Side-chain changes in an antibody Fv against a Bet v I/Major latex protein domain

The target is a Bet v I/Major latex protein domain-containing protein from Hypocreales: MAALIKSKLLLGQVTRTFKSPISRTWALWSSFGATHLYIAGCTAVELHGFGVGSTRVLTIHGNKMHETLKYIDPDTHSLAYSIADSPGFPATGALGLIQLQKMGQDETEITWKGFADSVTPGAEEGMKQQLAKLYNDSIDKARITLEKETWV

The starting antibody Fv is: VH: QVQLVQSGAEVKKPGASVKVSCKASGYTFTDYHIHWVRQAPGQGLEWMGYIYAKSGTTKYAQNFQDRVTMTRDTSISTAYMELSRLRSDDTAVYYCARSVPSKGFYFVLDYWGQGTTVTVSS VL: DIVMSQSPSSLSASVGDRVTITCKSSQSLNSFFSDKSSLAWYQQKPGKSPKLLIYWGDKLESGVPDRFSGSGSGTDFTLTISSLQPEDFATYYCQQIGSPITFGQGTKLEIK

This is the structural model for those sequences.
């Protein structure tokens, strides 16, 4: 995990909580092929393969976003995924990192960080703001999913 | 009031180089990109690349990668575009334009220079 | 690179007409972060530099008359002039605003 983010720039991060046990929260967020349940604007996802090296193709606001699972550790409730470069994204070598921490029996903290190898010069603050919005909106969507009695 | 004022018209022979200047005023020069866009007679707009004024970092369009150099002098708020190994089809009006940083990381060109005519003839 | 195709190449209209110009992209210009589009429109009058009209697909630049509007999403975009004025005689360009920047080939609007 540390090697994946070595020499990358931190684009932004959010830290939020769920009123949910960590095992239930991890079951949702570790579901690499179910991003339509927790990623804001995501309407479809297609998973190819399994485990590290698997890819997912998300449909977000009508766009295809290609991501690869780079790291997953259920003991630390952590995962990382790379995001393929695209013309509308002002960063290259982008990587997302999600870490959960138990805060109590029915309380889980999520920390969600975005990294990149480079960012378009001058776009740093705009990127930080856009990532924070995406991450917060996705956490709000995930909270709705986690509060349903029958979400499997 | 934002202004971009470019250097005057140039007449060049094939094989020569041209260096066009773009002097910025009315805003904090180092916070913005300067893009270069050209327009051949009777033709559309063709993006050549940008420079970020703070760092001097550049990105060039693939068609110009081996012939264009973009620089700036922050002490006089001026950007430069140099095009080498000129050909007759480089005859065009060359514009500088500023990106709008308040629209995030997308390259919206909100202010343009008046243009510099470069004529390449034998 | 994203190819931008405009239609028509030229258009004649009378003062007061509603005019539409279309722009198609070879790839979706939808934003990954919002429902805004990575598209801008420019006006260029003869002998002048281009002037920004619309950004993010539908946002009117400050100082641009509200008879201009932008619409569309995905790969299909439209610039509309709701009541054509004599000063609107110009060539109009769409631009995808990512990197690298690409422009449409232009639409020449002539006033009858």
């Amino acid at each position: 995990m540390a090697a994946l983010i070595k020499s990358k720039l931190l684009l932004g991060q959010v830290t939020r909580t769920f009123k949910s046990p960590i095992s239930r929260t991890w079951a949702l967020w570790s579901s690499f092929g179910a991003t339509h349940l927790y990623i804001a604007g995501c309407t479809a996802v297609e998973l190819h393969g399994f485990g590290v090296g698997s890819t997912r193709v998300l449909t977000i606001h009508g766009n295809k976003m290609h991501e690869t699972l780079k790291y997953i550790d259920p003991d630390t409730h952590s995962l990382a995924y790379s995001i393929a470069d695209s013309p509308g994204f002002p960063a290259t070598g982008a990587l997302g990192l999600i870490q959960l921490q138990k805060m109590g029996q029915d309380e889980t903290e999520i920390t969600w960080k975005g990294f990149a190898d480079s960012v378009t010069p001058g776009a740093e603050e705009g990127m930080k703001q856009q990532l924070a919005k995406l991450y917060n909106d996705s956490i709000d969507k995930a909270r709705i999913t986690l509060e349903k009695e029958t979400w499997v | 009031q934002v202004q971009l004022v470019q250097s005057g018209a140039e007449v060049k022979k094939p094989g020569a180089s041209v260096k066009v200047s773009c002097k910025a005023s009315g805003y904090t020069f180092t916070d913005y990109h300067i893009h270069w866009v050209r327009q051949a007679p009777g033709q559309g707009l063709e993006w050549m690349g940008y420079i970020y004024a703070k760092s001097g970092t550049t990105k060039y369009a693939q068609n110009f990668q081996d012939r264009v150099t973009m620089t700036r002098d922050t002490s006089i708020s001026t950007a430069y575009m140099e095009l080498s190994r000129l050909r007759s089809d480089d005859t065009a009006v060359y514009y500088c334009a500023r990106s709008v940083p308040s629209k995030g990381f997308y390259f919206v060109l909100d202010y343009w220079g008046q243009g510099t005519t470069v004529t390449v003839s034998s | 690179d994203i190819v931008m195709s405009q239609s028509p190449s030229s258009l004649s209209a009378s003062v007061g007409d509603r005019v539409t110009i279309t722009c198609k992209s070879s790839q979706s210009l939808n934003s990954f972060f919002s429902d805004k589009s990575s598209l801008a429109w420019y006006q260029q009058k003869p002998g002048k530099s281009p002037k920004l009209l619309i950004y993010w697909g539908d946002k009117l630049e400050s100082g641009v008359p509200d008879r201009f509007s932008g619409s569309g999403s995905g790969t299909d975009f439209t610039l509309t002039i709701s009541s054509l004025q004599p000063e609107d005689f110009a060539t109009y360009y769409c631009q995808q605003i990512g990197s690298p920047i690409t422009f449409g080939q232009g639409t020449k609007l002539e006033i009858k």

Each chain is numbered sequentially. H: and L: mark the binder's heavy and light chains, and target residues have no prefix. The site comprises the strands and turn from Ile60 to Met65, the loop from Ser86 to Pro90, and a loop at Thr120 to Gly122 leading into a helix that bears Ala123, Met127 and Gln130.

Nothing here is measured: the structures are predicted, and each outcome comes from comparing computed ratings of their interfaces. Every step alters the parent sequence, the best design up to that point.

Step 1 is L:Phe32Trp, in CDR-L1, where the phenylalanine lies against Asn63, Met65 and Ser86. The variant scores level with the parent sequence and is not kept. Tryptophan retains Met65 but trades the other partners for Phe89 and Leu134, while L:Phe33 loses Leu134. The larger ring seems merely to redistribute contact.

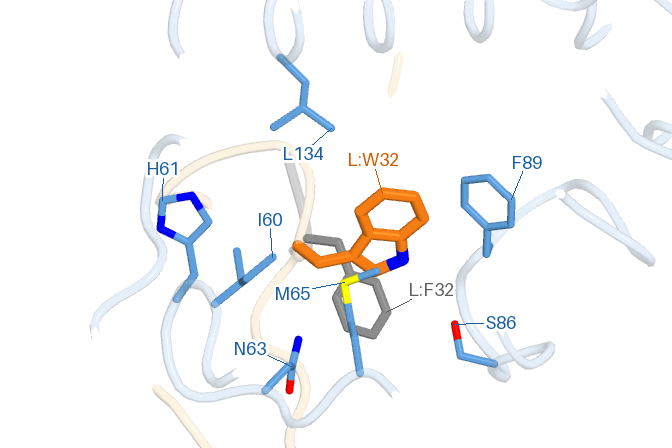
L:Phe32Trp, with the old side chain gray, the new one orange, and target residues including Asn63, Met65 and Phe89 blue. Only one of the repeated predictions is pictured each time, with dashes for its possible hydrogen bonds; the description keeps to bonds found in a majority of the models.

Step 2 combines H:Tyr52Val/H:Phe105Trp/L:Ser31Ile. The tyrosine rests on Pro121 and Gly122, the phenylalanine meets Pro90 and Ala123, and the serine grazes Ile60, His61 and Asn63. Predicted binding is weaker. The complex cannot be modelled reliably, and no single change can be blamed.

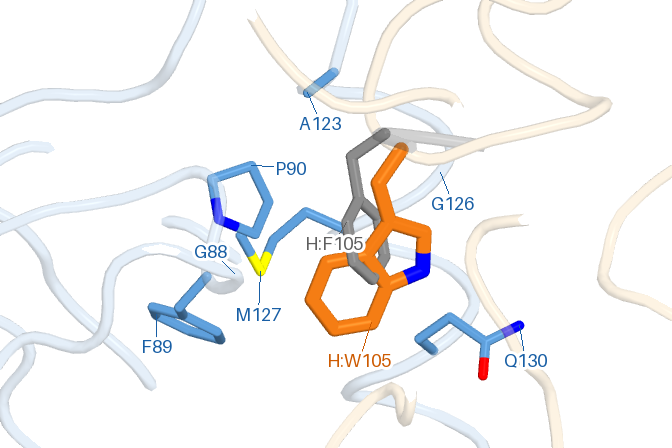
H:Phe105Trp beside Pro90, Ala123, Met127 and Gln130.

Step 3, H:Tyr106Ser/L:Ser31Val/L:Phe32Lys, replaces a CDR-H3 tyrosine with no lasting target contact, the same serine, and the ring against Asn63, Met65 and Ser86. It scores far below the parent sequence, with no dependable binding geometry. A charge beside nonpolar Met65 may be costly, although the lysine is not tested alone.

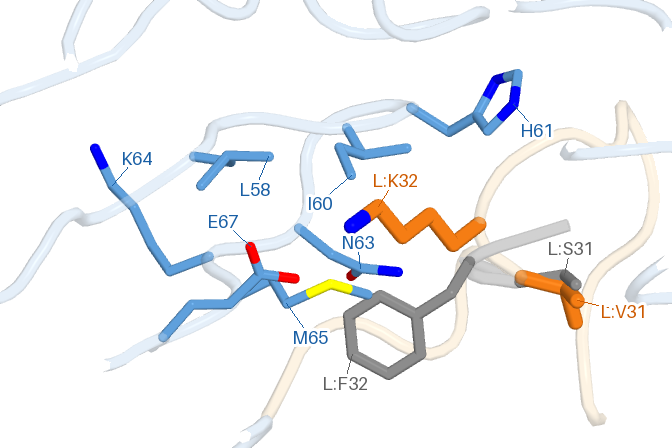
L:Ser31Val/L:Phe32Lys, superimposed on the parent pose near His61, Asn63 and Met65.

In step 4, H:His33Trp replaces a CDR-H1 histidine that hydrogen bonds to the backbone of Pro121. The predicted effect is negative, and the Fv's placement becomes uncertain. The bulkier indole probably cannot reproduce that bond's geometry.

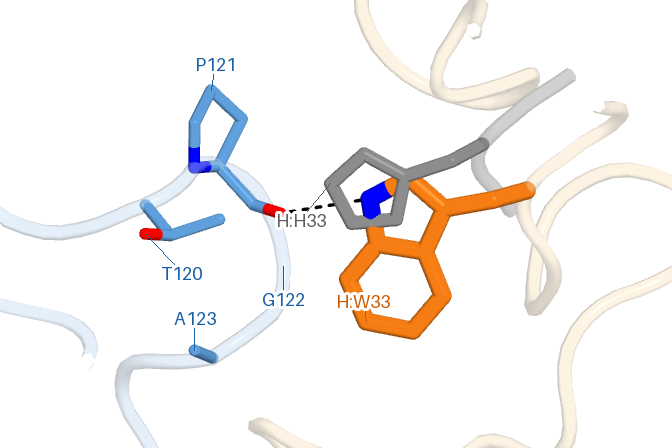
H:His33Trp beside Thr120, Pro121 and Gly122.

Step 5 is L:Asn30Gln. The asparagine leans on His61 and hydrogen bonds to its backbone, while its own backbone bonds to Asn63. Predicted binding is essentially unchanged, so asparagine stays. Glutamine gives up His61 but keeps the bond to Asn63 and settles against it. L:Leu29 gains Pro87 as L:Phe32 loses Asn63 and Ser86, so gains and losses may cancel.

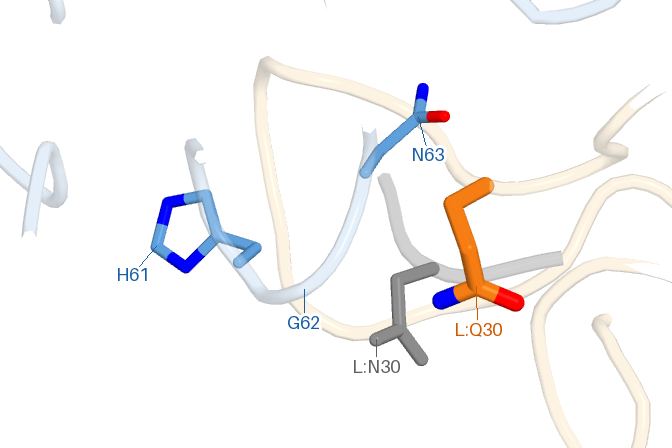
L:Asn30Gln beside His61, Gly62 and Asn63.

Step 6, H:His33Phe, returns to the histidine bonded to the Pro121 backbone. The change is computed to be unfavorable and leaves no trustworthy pose. A phenyl ring cannot make that bond, and together with the tryptophan result this suggests a need for a compact polar side chain.

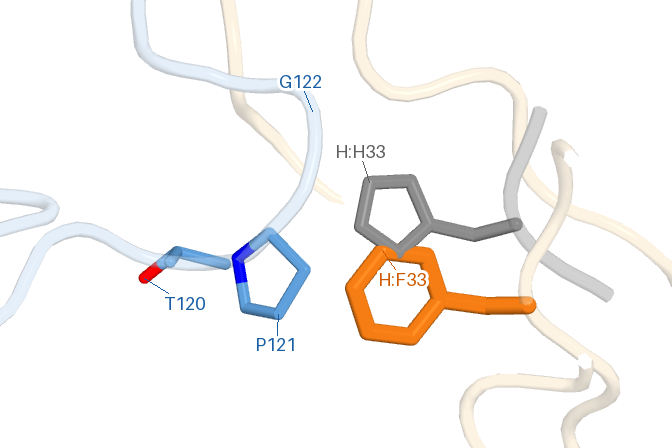
H:His33Phe beside Thr120, Pro121 and Gly122.

Step 7 makes L:Ser99Gly in CDR-L3, where serine only brushes Pro87. The variant is expected to be a weaker binder, and its position on the target is unresolved. So faint a contact hardly explains this; glycine may loosen the loop.

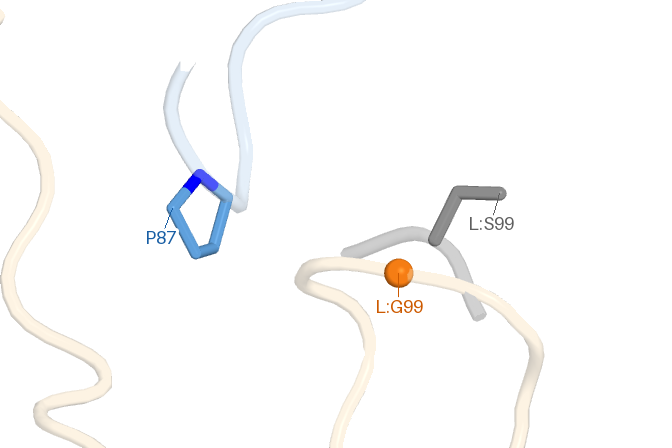
L:Ser99Gly beside Pro87.

Step 8, L:Phe33Val, removes a ring that lies against Phe89, Met127, Gln130 and Leu134. It scores about the same as the parent sequence, which is retained. Valine only skims Phe89, but the L:Ser31 backbone gains a hydrogen bond to Asn63 that may compensate.

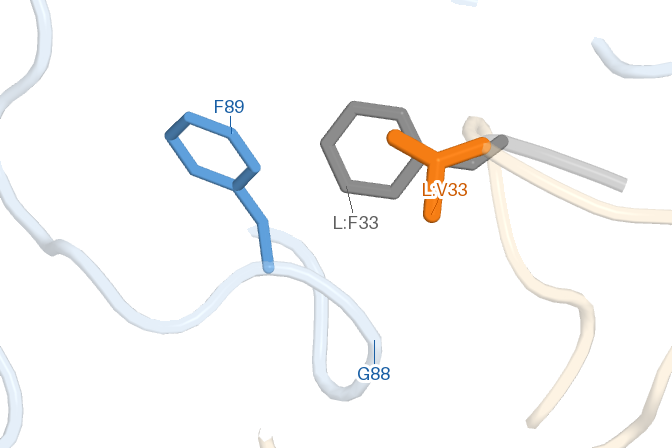
L:Phe33Val near Gly88 and Phe89, with the parent binder superimposed on the new pose.

Step 9, L:Phe33Ser, takes the same ring away from Phe89 and the helix. Here predicted binding is weaker, and no clear pose emerges. Since valine is tolerated, nonpolar character probably matters more than size at this position.

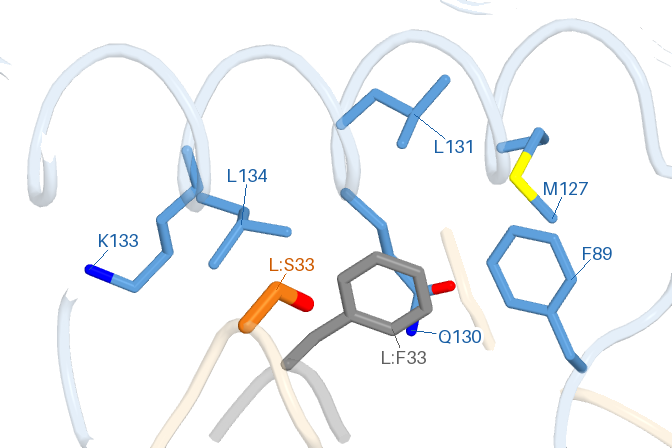
L:Phe33Ser beside Phe89, Met127, Gln130 and Leu134.

Step 10 is H:Phe105Leu/L:Ser31Leu/L:Ser99Tyr, replacing the ring on Pro90 and Ala123 and the serines at the fringes of the His61 turn and Pro87. The variant scores below the parent sequence. Its contacts are too uncertain to assign a cause.

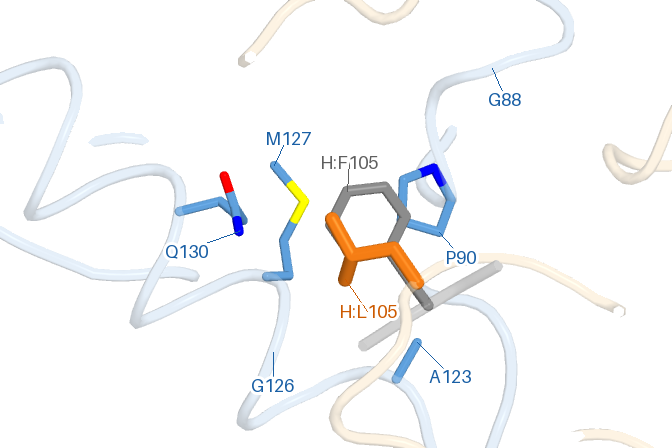
H:Phe105Leu beside Pro90, Ala123 and Met127.

Step 11 makes L:Gly98Trp in CDR-L3, where glycine scarcely reaches Pro87. Predicted binding is much stronger, and the variant becomes the parent sequence. Tryptophan lies against both Pro87 and Gly88. A proline ring followed by a residue with no side chain offers a good seat for a broad aromatic face, which likely explains the gain.

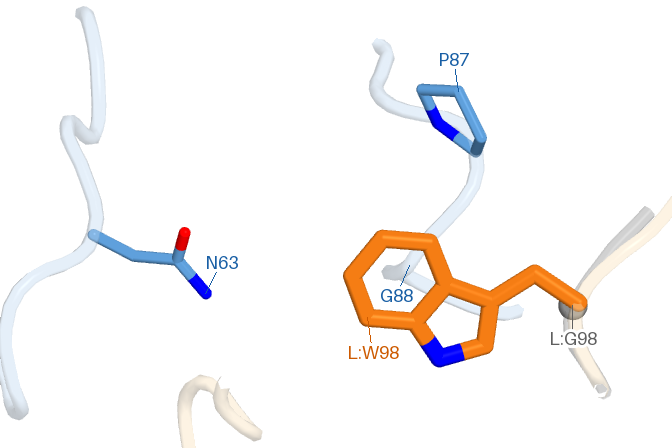
L:Gly98Trp beside Asn63, Pro87 and Gly88.

Step 12 combines H:Phe105Met/L:Ser34Pro/L:Asp35Leu. The phenylalanine now sits against Pro90, Met127 and Gln130, and both light-chain residues graze His61. The predicted effect is negative. Methionine finds no stable partner, proline just reaches Gln130, leucine rests on His61, and L:Phe32 loses Ser86. Losing the ring's packing is a plausible cause, though proline could also distort CDR-L1.

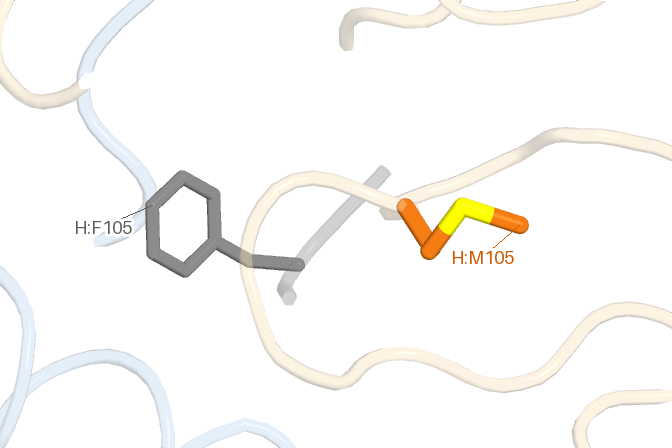
H:Phe105Met, with the parent binder superimposed on the new pose and no target residue close enough to draw.

Step 13 is H:Gly104Asp/H:Val108Asp/L:Ile97Ser. The glycine lightly contacts Ala123 and Gly126, while the other two have no consistent target partner. The set is computed to be favorable, and all three changes enter the parent sequence. Of the new residues only H:Asp104 meets the target, marginally, at Gln130. However, the H:Lys103 backbone now hydrogen bonds to Gln130, L:Phe32 gains Lys64, and L:Phe33 gains Pro90. The benefit may come from repositioned loops and cannot be credited to one change.

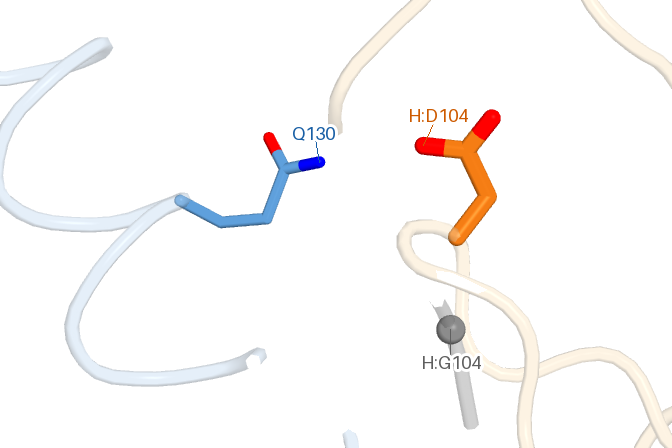
H:Gly104Asp near Gln130, with the parent binder superimposed on the new pose.

In step 14, L:Ser28Asn replaces a CDR-L1 serine that at this stage only skims Gly62 and Asn63. The variant scores above the parent sequence and takes its place. Asparagine hydrogen bonds to the Gly62 backbone, lies against Asn63, and bonds to that residue through its own backbone. The longer amide side chain apparently reaches polar groups on the turn that serine engages poorly.

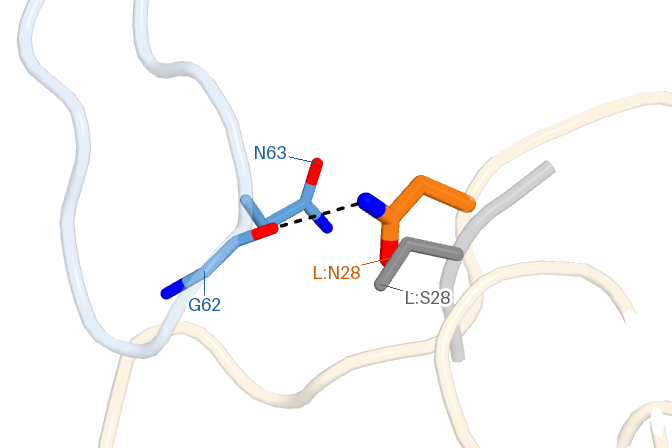
L:Ser28Asn beside Gly62 and Asn63.

Step 15, H:Tyr52Phe, removes the hydroxyl from the CDR-H2 ring on Pro121 and Gly122. The predicted effect is neutral, and tyrosine stays. Phenylalanine covers the same residues, suggesting that the hydroxyl adds little.

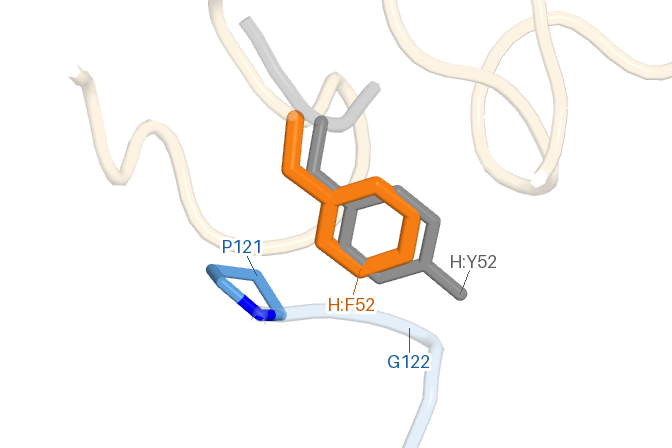
H:Tyr52Phe beside Pro121 and Gly122.

Step 16 is L:Ser99Trp, at the serine that brushes Pro87. The variant is expected to be a far weaker binder. Tryptophan makes no better contact with Pro87, and the bond from H:Lys103 to Gln130 disappears. With glycine also unfavorable, serine may support a loop arrangement that either bulk or flexibility disturbs.

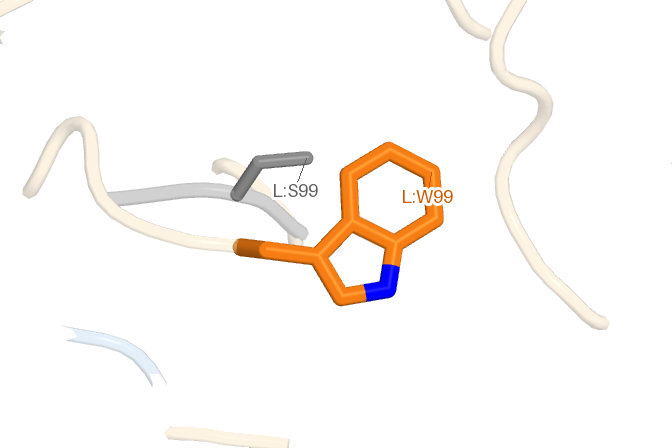
L:Ser99Trp, with no target residue close enough to draw.

The best design is that of step 14, which carries H:Gly104Asp/H:Val108Asp/L:Ser28Asn/L:Ile97Ser/L:Gly98Trp. It scores far above the starting Fv, and its interface is predicted with confidence.

Its sequence is: VH: QVQLVQSGAEVKKPGASVKVSCKASGYTFTDYHIHWVRQAPGQGLEWMGYIYAKSGTTKYAQNFQDRVTMTRDTSISTAYMELSRLRSDDTAVYYCARSVPSKDFYFDLDYWGQGTTVTVSS VL: DIVMSQSPSSLSASVGDRVTITCKSSQNLNSFFSDKSSLAWYQQKPGKSPKLLIYWGDKLESGVPDRFSGSGSGTDFTLTISSLQPEDFATYYCQQSWSPITFGQGTKLEIK

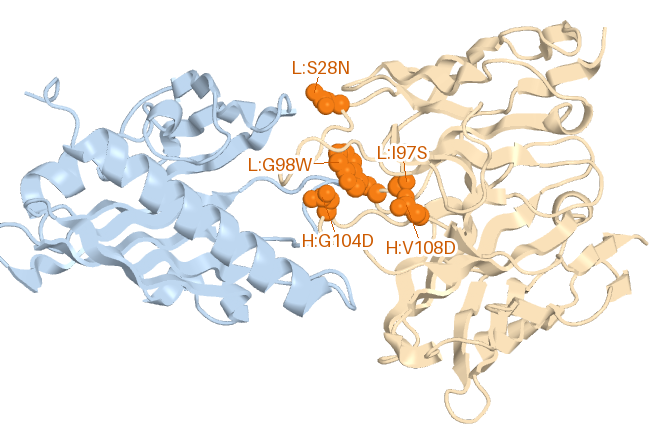
The final complex, with the target pale blue, the binder pale orange, and side chains that differ from the start as orange spheres.

Against this target, the predictions favor aromatic rings over the loop prolines. The clearest case is L:Trp98 on Pro87 and Gly88. Either H:Tyr52 or a phenylalanine serves on Pro121, and H:Phe105 appears to suit Pro90 and the helix, although it is only ever replaced alongside other changes. Near Met65, L:Phe32 can be exchanged for tryptophan, while L:Phe33, by Phe89, tolerates nonpolar valine but not serine.

They also favor polar side chains that reach the target's backbone: L:Asn28 at Gly62 and H:His33 at Pro121. L:Asn30 adds an amide at the His61 turn, where glutamine does about as well. H:Asp104, H:Asp108 and L:Ser97 are supported only as a set. The changes to avoid are tryptophan or phenylalanine for H:His33, glycine or tryptophan for L:Ser99 and, less certainly, lysine for L:Phe32.